# Nanobody variants against chromosome 7 open reading frame 50

The target is the chromosome 7 open reading frame 50 protein from Sauria, possibly a single domain of it.

Target sequence: MREAGIIVKKEESKKPSASELALEYLTSWSEKPKKWKFQKTRQTWLLLHMYDKDKVPDQHFCILLDYLEGLKGSARDVTVQKAEALMKECDSSEPEDSSLLEKSERIRKVLQLLS

The binder is a 120-residue nanobody, and both chains are numbered sequentially, without an antibody numbering scheme.

Starting design: EVQLVESGGGLVQPGGSLTLSCAASGFTFTGARMAWYRQAPGKKRELVAGIGPFGGTDYDDSVKGRFTISRDNAKNSVYLQMNSLRAEDTAVYYCARVIYGTGGSYSVVWGQGTLVTVSS

Structure prediction before any mutation:
């Protein structure tokens, strides 16, 4: 919101995307943790997309590494198992573009953190 | 391993200033929430100031306007500028890395602390 109380409420013509909601979830976790609440939908989105630099920018990925360190239970185990499978898949592939190299770099960081 | 090494403590007169420094290693500093805590003799360790990865700060009411927390991501360092020091600021000051859990709990990795004594 830019000018509270001055602007007539707009029709609901612009909803935040799943990406925007997940990144805000992560940002509020790091910046305003006392007001923050766990949301499985947002965590699931982050875990699914964290290796894609276009969806999770580098600064958010750095925050996400800190978030992952506090990850517990089956979500942590599944995250490691998926990262191991993805790393094996990337190792058997020829580098064809820079996005694959960026993905593999992020996978290595997740494994180094959690393994 | 995570390491937090504080420096800059010492003896200072009321009204004086000190800058505390904390060098961090063993984790991705640029994404971490960092803080300074303090513990006076016979009291519980209390939050003094916190700083998020995007630079958002928060302060205990007793130090607002006198203390400034900052970070330098290139040096993996956190600072606490303490001005207008008072006798009640005498304490061991601890650099801390704070990781909040999903259920409202949190964990803290502590440095060894640096003593600040404010005395005439």
């Amino acid at each position: 919101m830019r000018e509270a109380g001055i602007i007539v409420k707009k029709e609901e013509s612009k909803k935040p995307s799943a990406s925007e909601l997940a990144l805000e979830y992560l940002t509020s976790w790091s910046e305003k943790p006392k007001k923050w609440k766990f949301q499985k939908t947002r965590q699931t989105w982050l875990l699914l997309h964290m290796y894609d630099k276009d969806k999770v920018p580098d600064q958010h990925f750095c925050i996400l590494l800190d978030y992952l360190e506090g990850l517990k239970g089956s979500a942590r185990d599944v995250t490691v198992q998926k990262a191991e499978a993805l790393m094996k898949e990337c190792d058997s592939s020829e580098p064809e573009d820079s996005s694959l190299l960026e993905k593999s770099e992020r996978i290595r960081k997740v494994l180094q953190l959690l393994s | 391993e995570v390491q937090l090494v504080e420096s800059g403590g010492g003896l200072v007169q009321p009204g004086g200033s000190l800058t505390l420094s904390c060098a961090a290693s063993g984790f991705t500093f640029t994404g971490a929430r960092m803080a300074w805590y303090r513990q006076a003799p016979g009291k519980k360790r209390e939050l003094v100031a916190g700083i998020g990865p995007f630079g958002g700060t928060d302060y205990d009411d007793s130090v607002k306007g006198r203390f400034t927390i900052s970070r330098d991501n290139a040096k993996n360092s956190v600072y606490l500028q303490m001005n207008s020091l008072r006798a009640e600021d005498t304490a061991v000051y601890y650099c801390a890395r704070v990781i909040y859990g999903t259920g409202g709990s949190y964990s803290v990795v502590w440095g060894q602390g640096t003593l600040v004594t404010v005395s005439s």

The target site combines helical residues, including W29, S30, E31, I63 and D66, with loop residues such as K32 to W36 and F38. All structures and binding outcomes in this ranked series are computational estimates, and none has been measured.

## R97->T, V98->W and I99->L

Computationally, the binder carrying these CDR3 replacements binds less favorably than the start. Binder R97 originally forms salt bridges with target D66 and E69, which threonine cannot reproduce. The lost charge may matter, but the candidate has no reliable pose and is set aside.

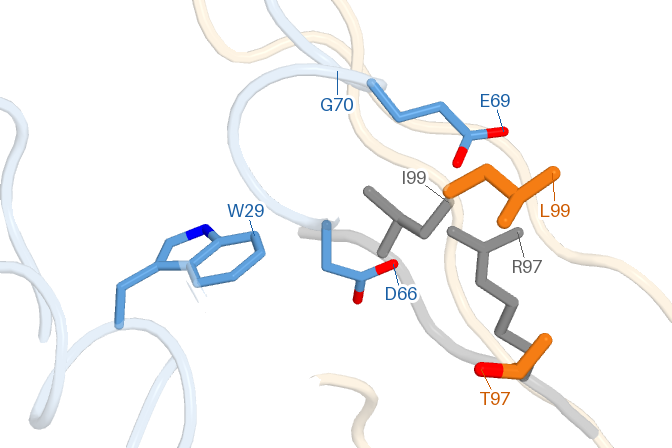
R97->T and I99->L overlaid on the earlier pose, with old side chains gray, new ones orange and target W29, D66, E69 and G70 blue. These views use one predicted model apiece and draw its polar contacts as dashes; the discussion ignores those that don't recur across predictions.

## A32->Y, G52->L and G101->R

With one replacement in each CDR, the binder is expected to bind worse than the start. The original small residues graze target D66, S30/E31 and W36, respectively. Larger ones may crowd the interface, although their placement is uncertain.

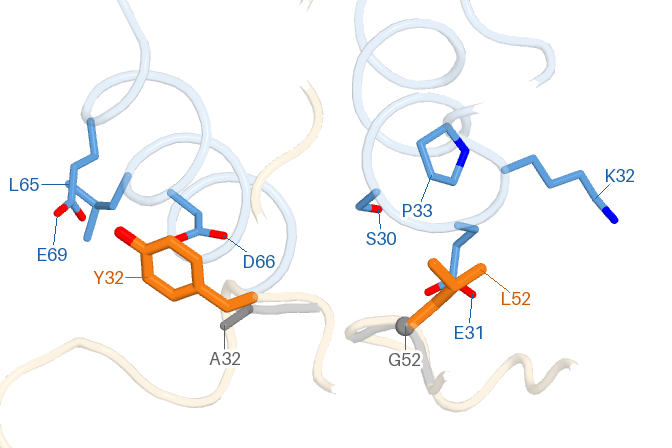
A32->Y and G52->L overlaid on the earlier pose, near target S30, E31 and D66.

## F54->S and R97->S

The F54->S and R97->S pair is predicted to compromise affinity, so the start remains the best design so far. In CDR2, F54 rests against target T27, E31, Q59 and I63. The serines probably sacrifice both this packing and the CDR3 salt bridges, but no dependable pose emerges.

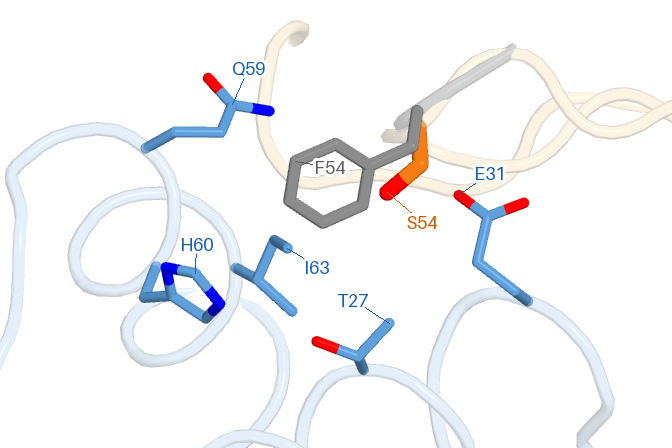
F54->S overlaid on the earlier pose, near target T27, E31, Q59 and I63.

## T30->R, G31->I and R33->G

Computationally, this CDR1 candidate compares unfavorably with the start. Beforehand, binder T30 makes a backbone hydrogen bond to target Q59, while binder R33 bonds to the backbone of target S30 and touches target P33. Glycine removes that side chain, one possible cost in an unresolved complex.

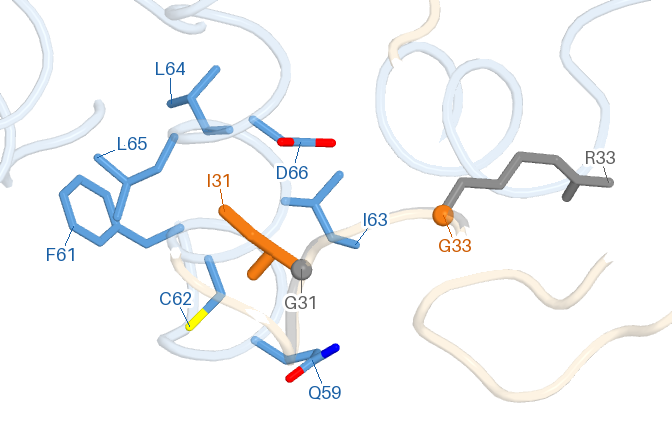
G31->I and R33->G overlaid on the earlier pose, with target C62, I63 and D66.

## F54->L

With F54->L in CDR2, the binder is predicted to bind far better and becomes the best design so far. Leucine keeps the packing against target T27, E31, Q59 and I63 and the backbone hydrogen bond to E31. A smaller hydrophobic side chain may fit more comfortably, but the unchanged contacts do not explain the gain.

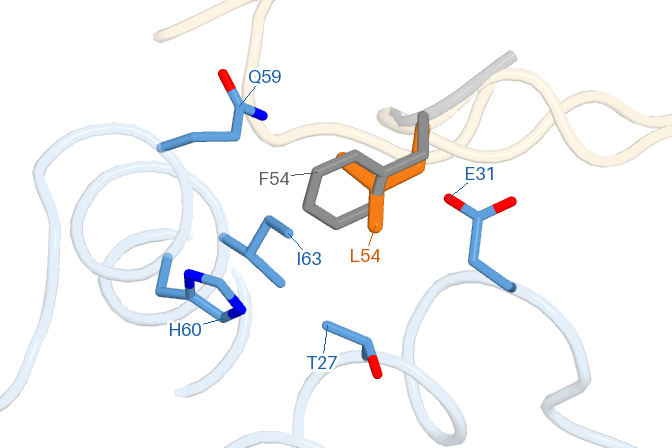
F54->L among target T27, E31, Q59 and I63.

## G52->Y and G55->H

These CDR2 replacements sharply compromise predicted affinity relative to the F54->L design. Tyrosine packs against target S30 and E31, which glycine only grazes, while histidine finds no steady partner. Binder T30 and L54 lose their backbone hydrogen bonds and binder P53 leaves target S30, suggesting that added bulk displaces neighbors.

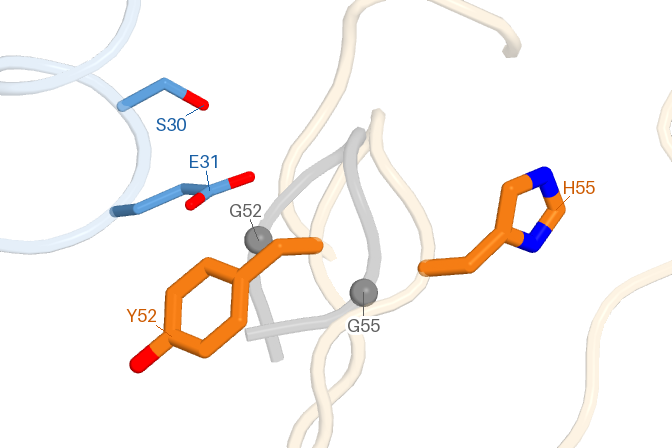
G52->Y and G55->H beside target S30 and E31.

## T28->E and G31->N

Computationally, the binder carrying this CDR1 pair binds much less favorably than the best design so far. There, binder T28 lies against target C62, and binder G31 skims target C62, I63 and D66. Glutamate may be unwelcome near that acidic aspartate, though the new arrangement is uncertain.

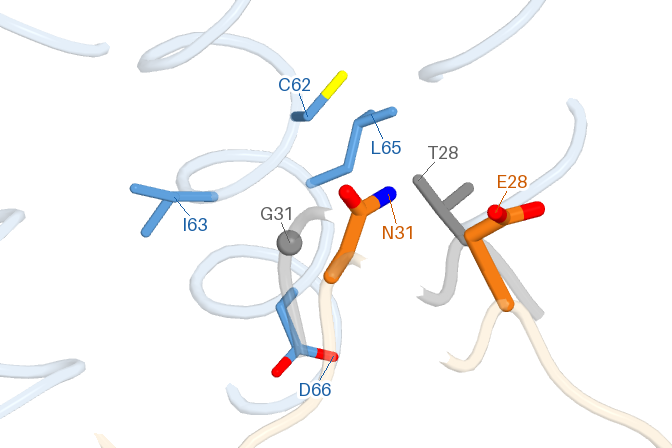
T28->E and G31->N near target C62, I63 and D66.

## R33->Q

With R33->Q in CDR1, the binder is expected to bind worse, so arginine stays. Glutamine touches target S30 but loses the hydrogen bond to its backbone and the packing on target P33. A new salt bridge between binder D58 and target K34 apparently cannot compensate for the shorter reach.

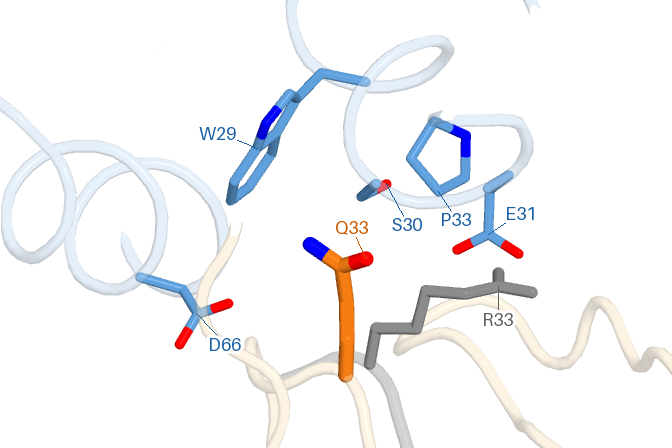
R33->Q beside target W29, S30 and P33.

## T30->Y, R33->H and Y100->L

These replacements are predicted to compromise affinity severely and are not kept. In CDR3, Y100 originally packs against target W29 and P33, with a backbone hydrogen bond to W29. The new contacts are unclear, but histidine at binder position 33 may, like glutamine, fall short of arginine's reach.

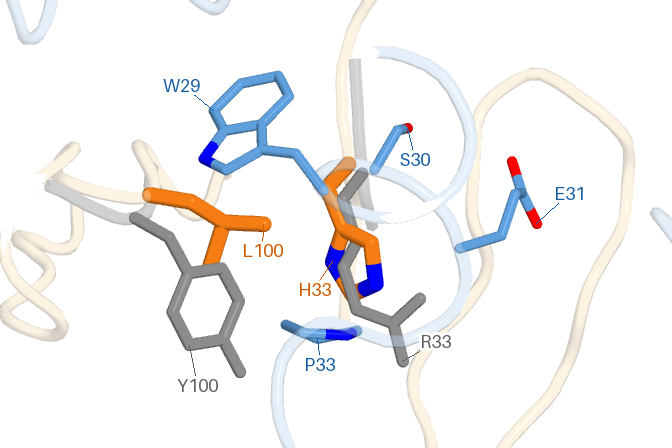
Y100->L and R33->H near target W29, S30 and P33.

## G31->K

Computationally, the binder carrying G31->K compares very unfavorably with the F54->L design. This CDR1 glycine lightly contacts target C62, I63 and D66. Although lysine could complement the aspartate, the candidate cannot be placed confidently, perhaps because this binding orientation leaves little room for a side chain.

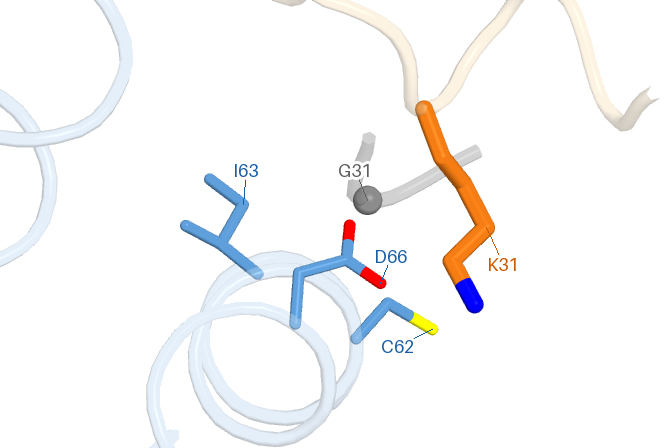
G31->K near target C62, I63 and D66.

## G31->F, G52->L and Y100->R

With these three replacements, modelled binding is far worse, and the candidate is dropped. Two binder glycines close to the target gain bulk, while a charge replaces the aromatic ring against target W29 and P33. Without a trustworthy pose, the cause remains open.

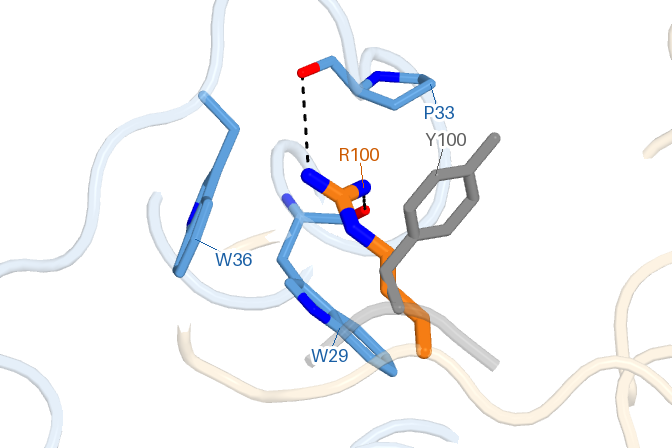
Y100->R near target W29, P33 and W36.

## R33->S, G52->F and G101->A

This combination greatly reduces predicted affinity against the best design so far. Serine is probably too short to keep arginine's contacts with target S30 and P33, and phenylalanine may crowd target S30 and E31. The model is too uncertain to confirm either.

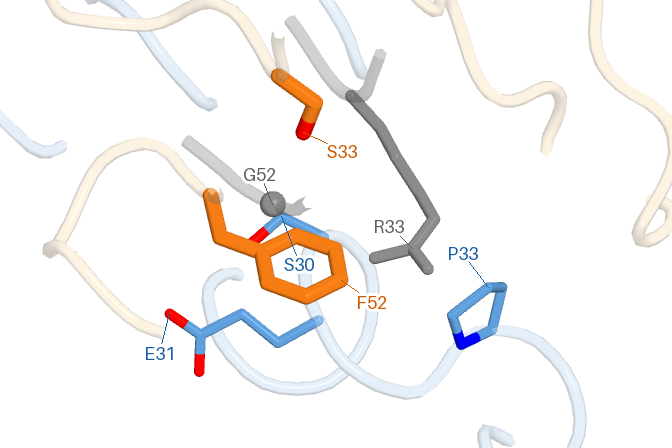
R33->S and G52->F near target S30, E31 and P33.

## G31->R, P53->Y and G56->N

Computationally, this candidate binds far less favorably than the F54->L design. In that design, binder P53 sits against target S30 and I63, and binder G56 makes a backbone hydrogen bond to target E31. Replacing proline and glycine may reshape CDR2, although no clear pose results.

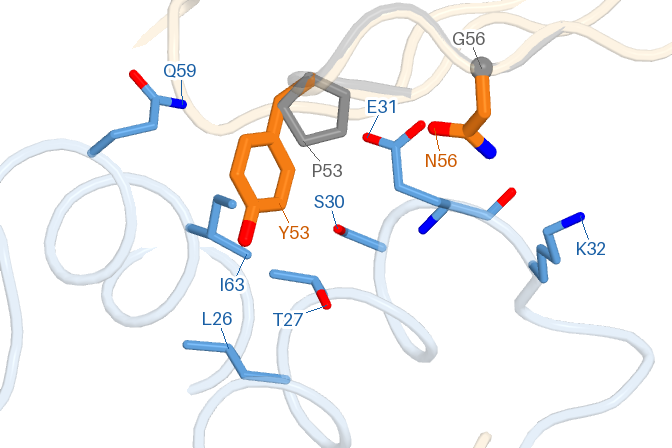
P53->Y and G56->N overlaid on the earlier pose, near target S30, E31 and I63.

## Y100->L and T102->G

With this CDR3 pair, the binder is predicted to bind far worse, and neither replacement is retained. Leucine preserves tyrosine's contacts with target W29 and P33, whereas glycine gives up threonine's packing against target W36, F38 and Y67. This suggests that binder T102 matters, although its effect is not isolated.

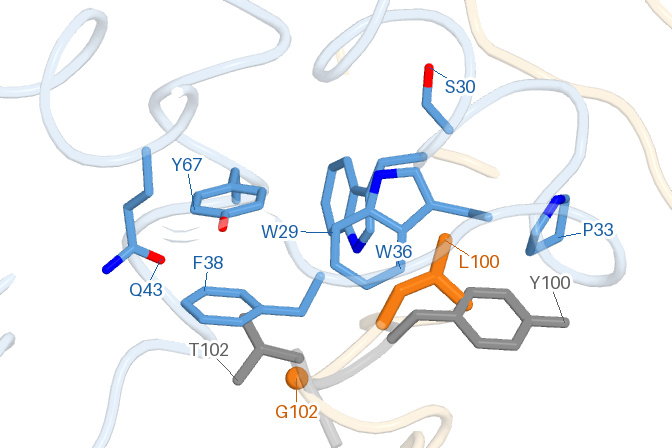
Y100->L and T102->G among target W29, P33, W36, F38 and Y67.

## G31->Y, G55->Y and I99->A

These replacements strongly compromise computed affinity and are discarded. Tyrosines replace glycines that skim target C62, I63, D66 and E31, while alanine shortens a CDR3 side chain resting on target E69. Crowding and lost packing are both plausible, but the geometry is unresolved.

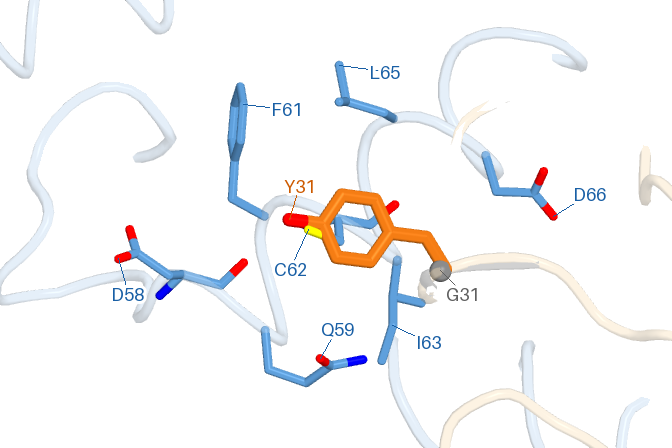
G31->Y overlaid on the earlier pose, near target C62, I63 and D66.

## P53->L, G56->D and I99->V

Computationally, the binder carrying these replacements falls far below the best design so far. The original residues contact target S30/I63, E31 and E69, respectively. Aspartate could repel target E31, and losing proline could loosen CDR2, though no reliable structure supports either inference.

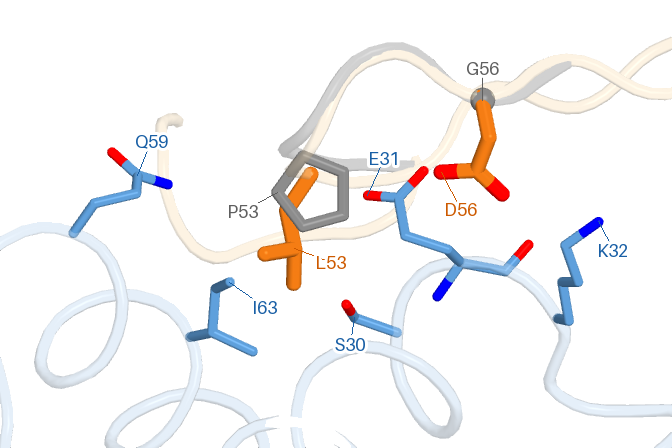
P53->L and G56->D overlaid on the earlier pose, near target S30, E31 and I63.

## P53->R, L54->R and V98->N

With these replacements, the binder is expected to bind far worse than the F54->L design. Binder P53 and L54 both pack against target I63, while binder V98 only brushes target D66. Adjacent arginines may be costly to bury there, and their positions remain uncertain.

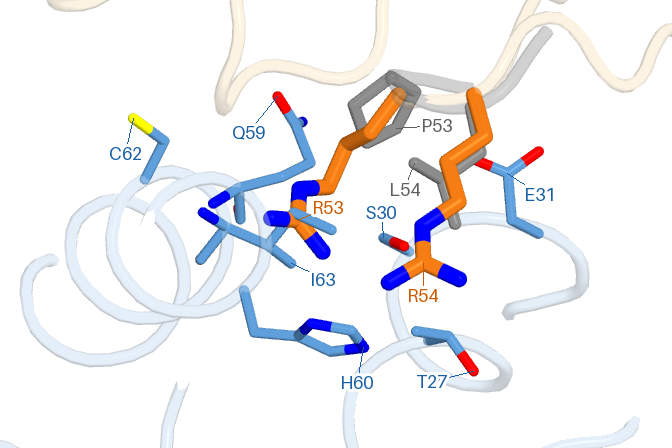
P53->R and L54->R overlaid on the earlier pose, near target T27, E31 and I63.

## T30->S and Y100->P

The T30->S and Y100->P pair boosts predicted affinity and joins F54->L in the best design so far. Serine keeps the backbone hydrogen bond to target Q59, and proline keeps tyrosine's contacts with target W29 and P33. Binder I99 and Y106 gain packing on target W29 and P33, respectively. Proline may stiffen CDR3 helpfully, but either replacement could contribute.

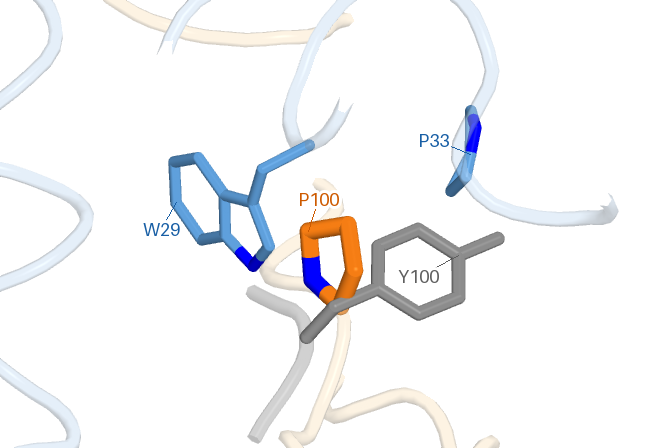
Y100->P beside target W29 and P33.

## G31->K, P100->H and G103->D

Computationally, this candidate compares favorably with the best design so far, and all three replacements are kept. Binder H100 retains the backbone hydrogen bond to target W29, bonds to the backbone of target P33 and packs against target W36. Binder K31 and D103 only graze target D66 and F38, respectively.

The pose also shifts. CDR1 loses its packing on target C62 and its hydrogen bonds to target Q59 and S30, while binder R33 gains packing on target W29 and S30, and framework L47 meets target K34. This movement may accommodate the lysine that fares poorly alone, but no single replacement can be credited.

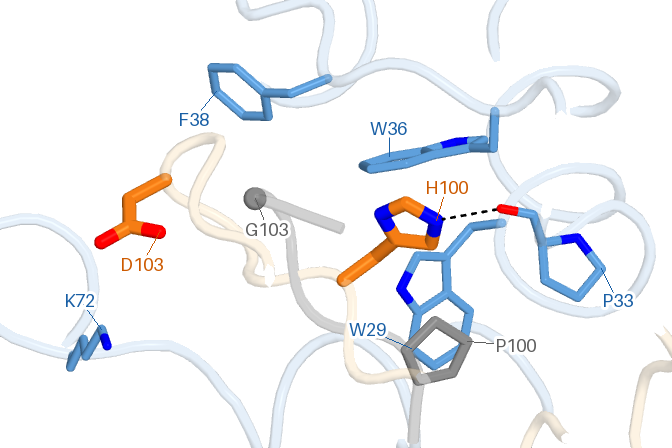
P100->H and G103->D among target W29, P33, W36 and F38.

## The final design and what the predictions favor

The overall best carries T30->S, G31->K, F54->L, Y100->H and G103->D. It has a confidently modelled interface and is predicted to bind far better than the start.

Final design: EVQLVESGGGLVQPGGSLTLSCAASGFTFSKARMAWYRQAPGKKRELVAGIGPLGGTDYDDSVKGRFTISRDNAKNSVYLQMNSLRAEDTAVYYCARVIHGTDGSYSVVWGQGTLVTVSS

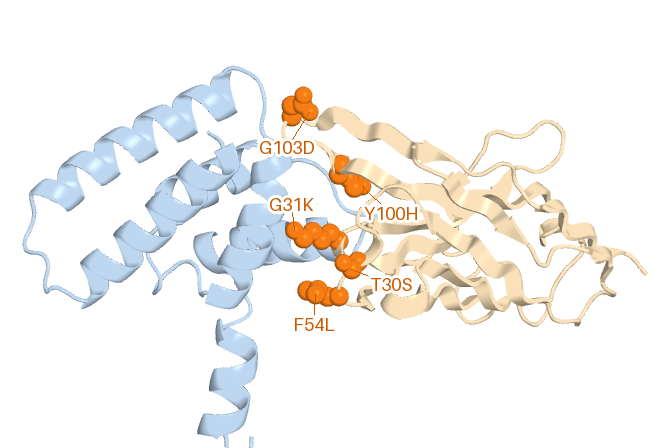
The final complex, with the target pale blue, the binder pale orange and side chains differing from the start as orange spheres.

The predictions favor a binder that follows the target from W29 to W36, relying heavily on backbone hydrogen bonds. Binder residues 54 to 57 bond to target E31 and K32, and binder D58 to the backbone of target K34 and K35. Framework L47 and D60 supply packing and a salt bridge to target K34.

On the binder, the preferred side chains are a long arginine at 33 and leucine over phenylalanine at 54, both supported by single replacements. Position 100 keeps its backbone bond to target W29 with several side chains, and histidine adds another hydrogen bond. Threonine appears to suit position 102, where it finally engages target Q43, Y67, G70 and L71.

The predictions disfavor candidates that enlarge binder G52, G55 or G56, replace P53 or R97, or strip the side chain from T102, although that evidence comes from combined replacements. Bulk at binder position 31 calls for caution, since it is tolerated only as lysine, alongside CDR3 changes and a shifted pose.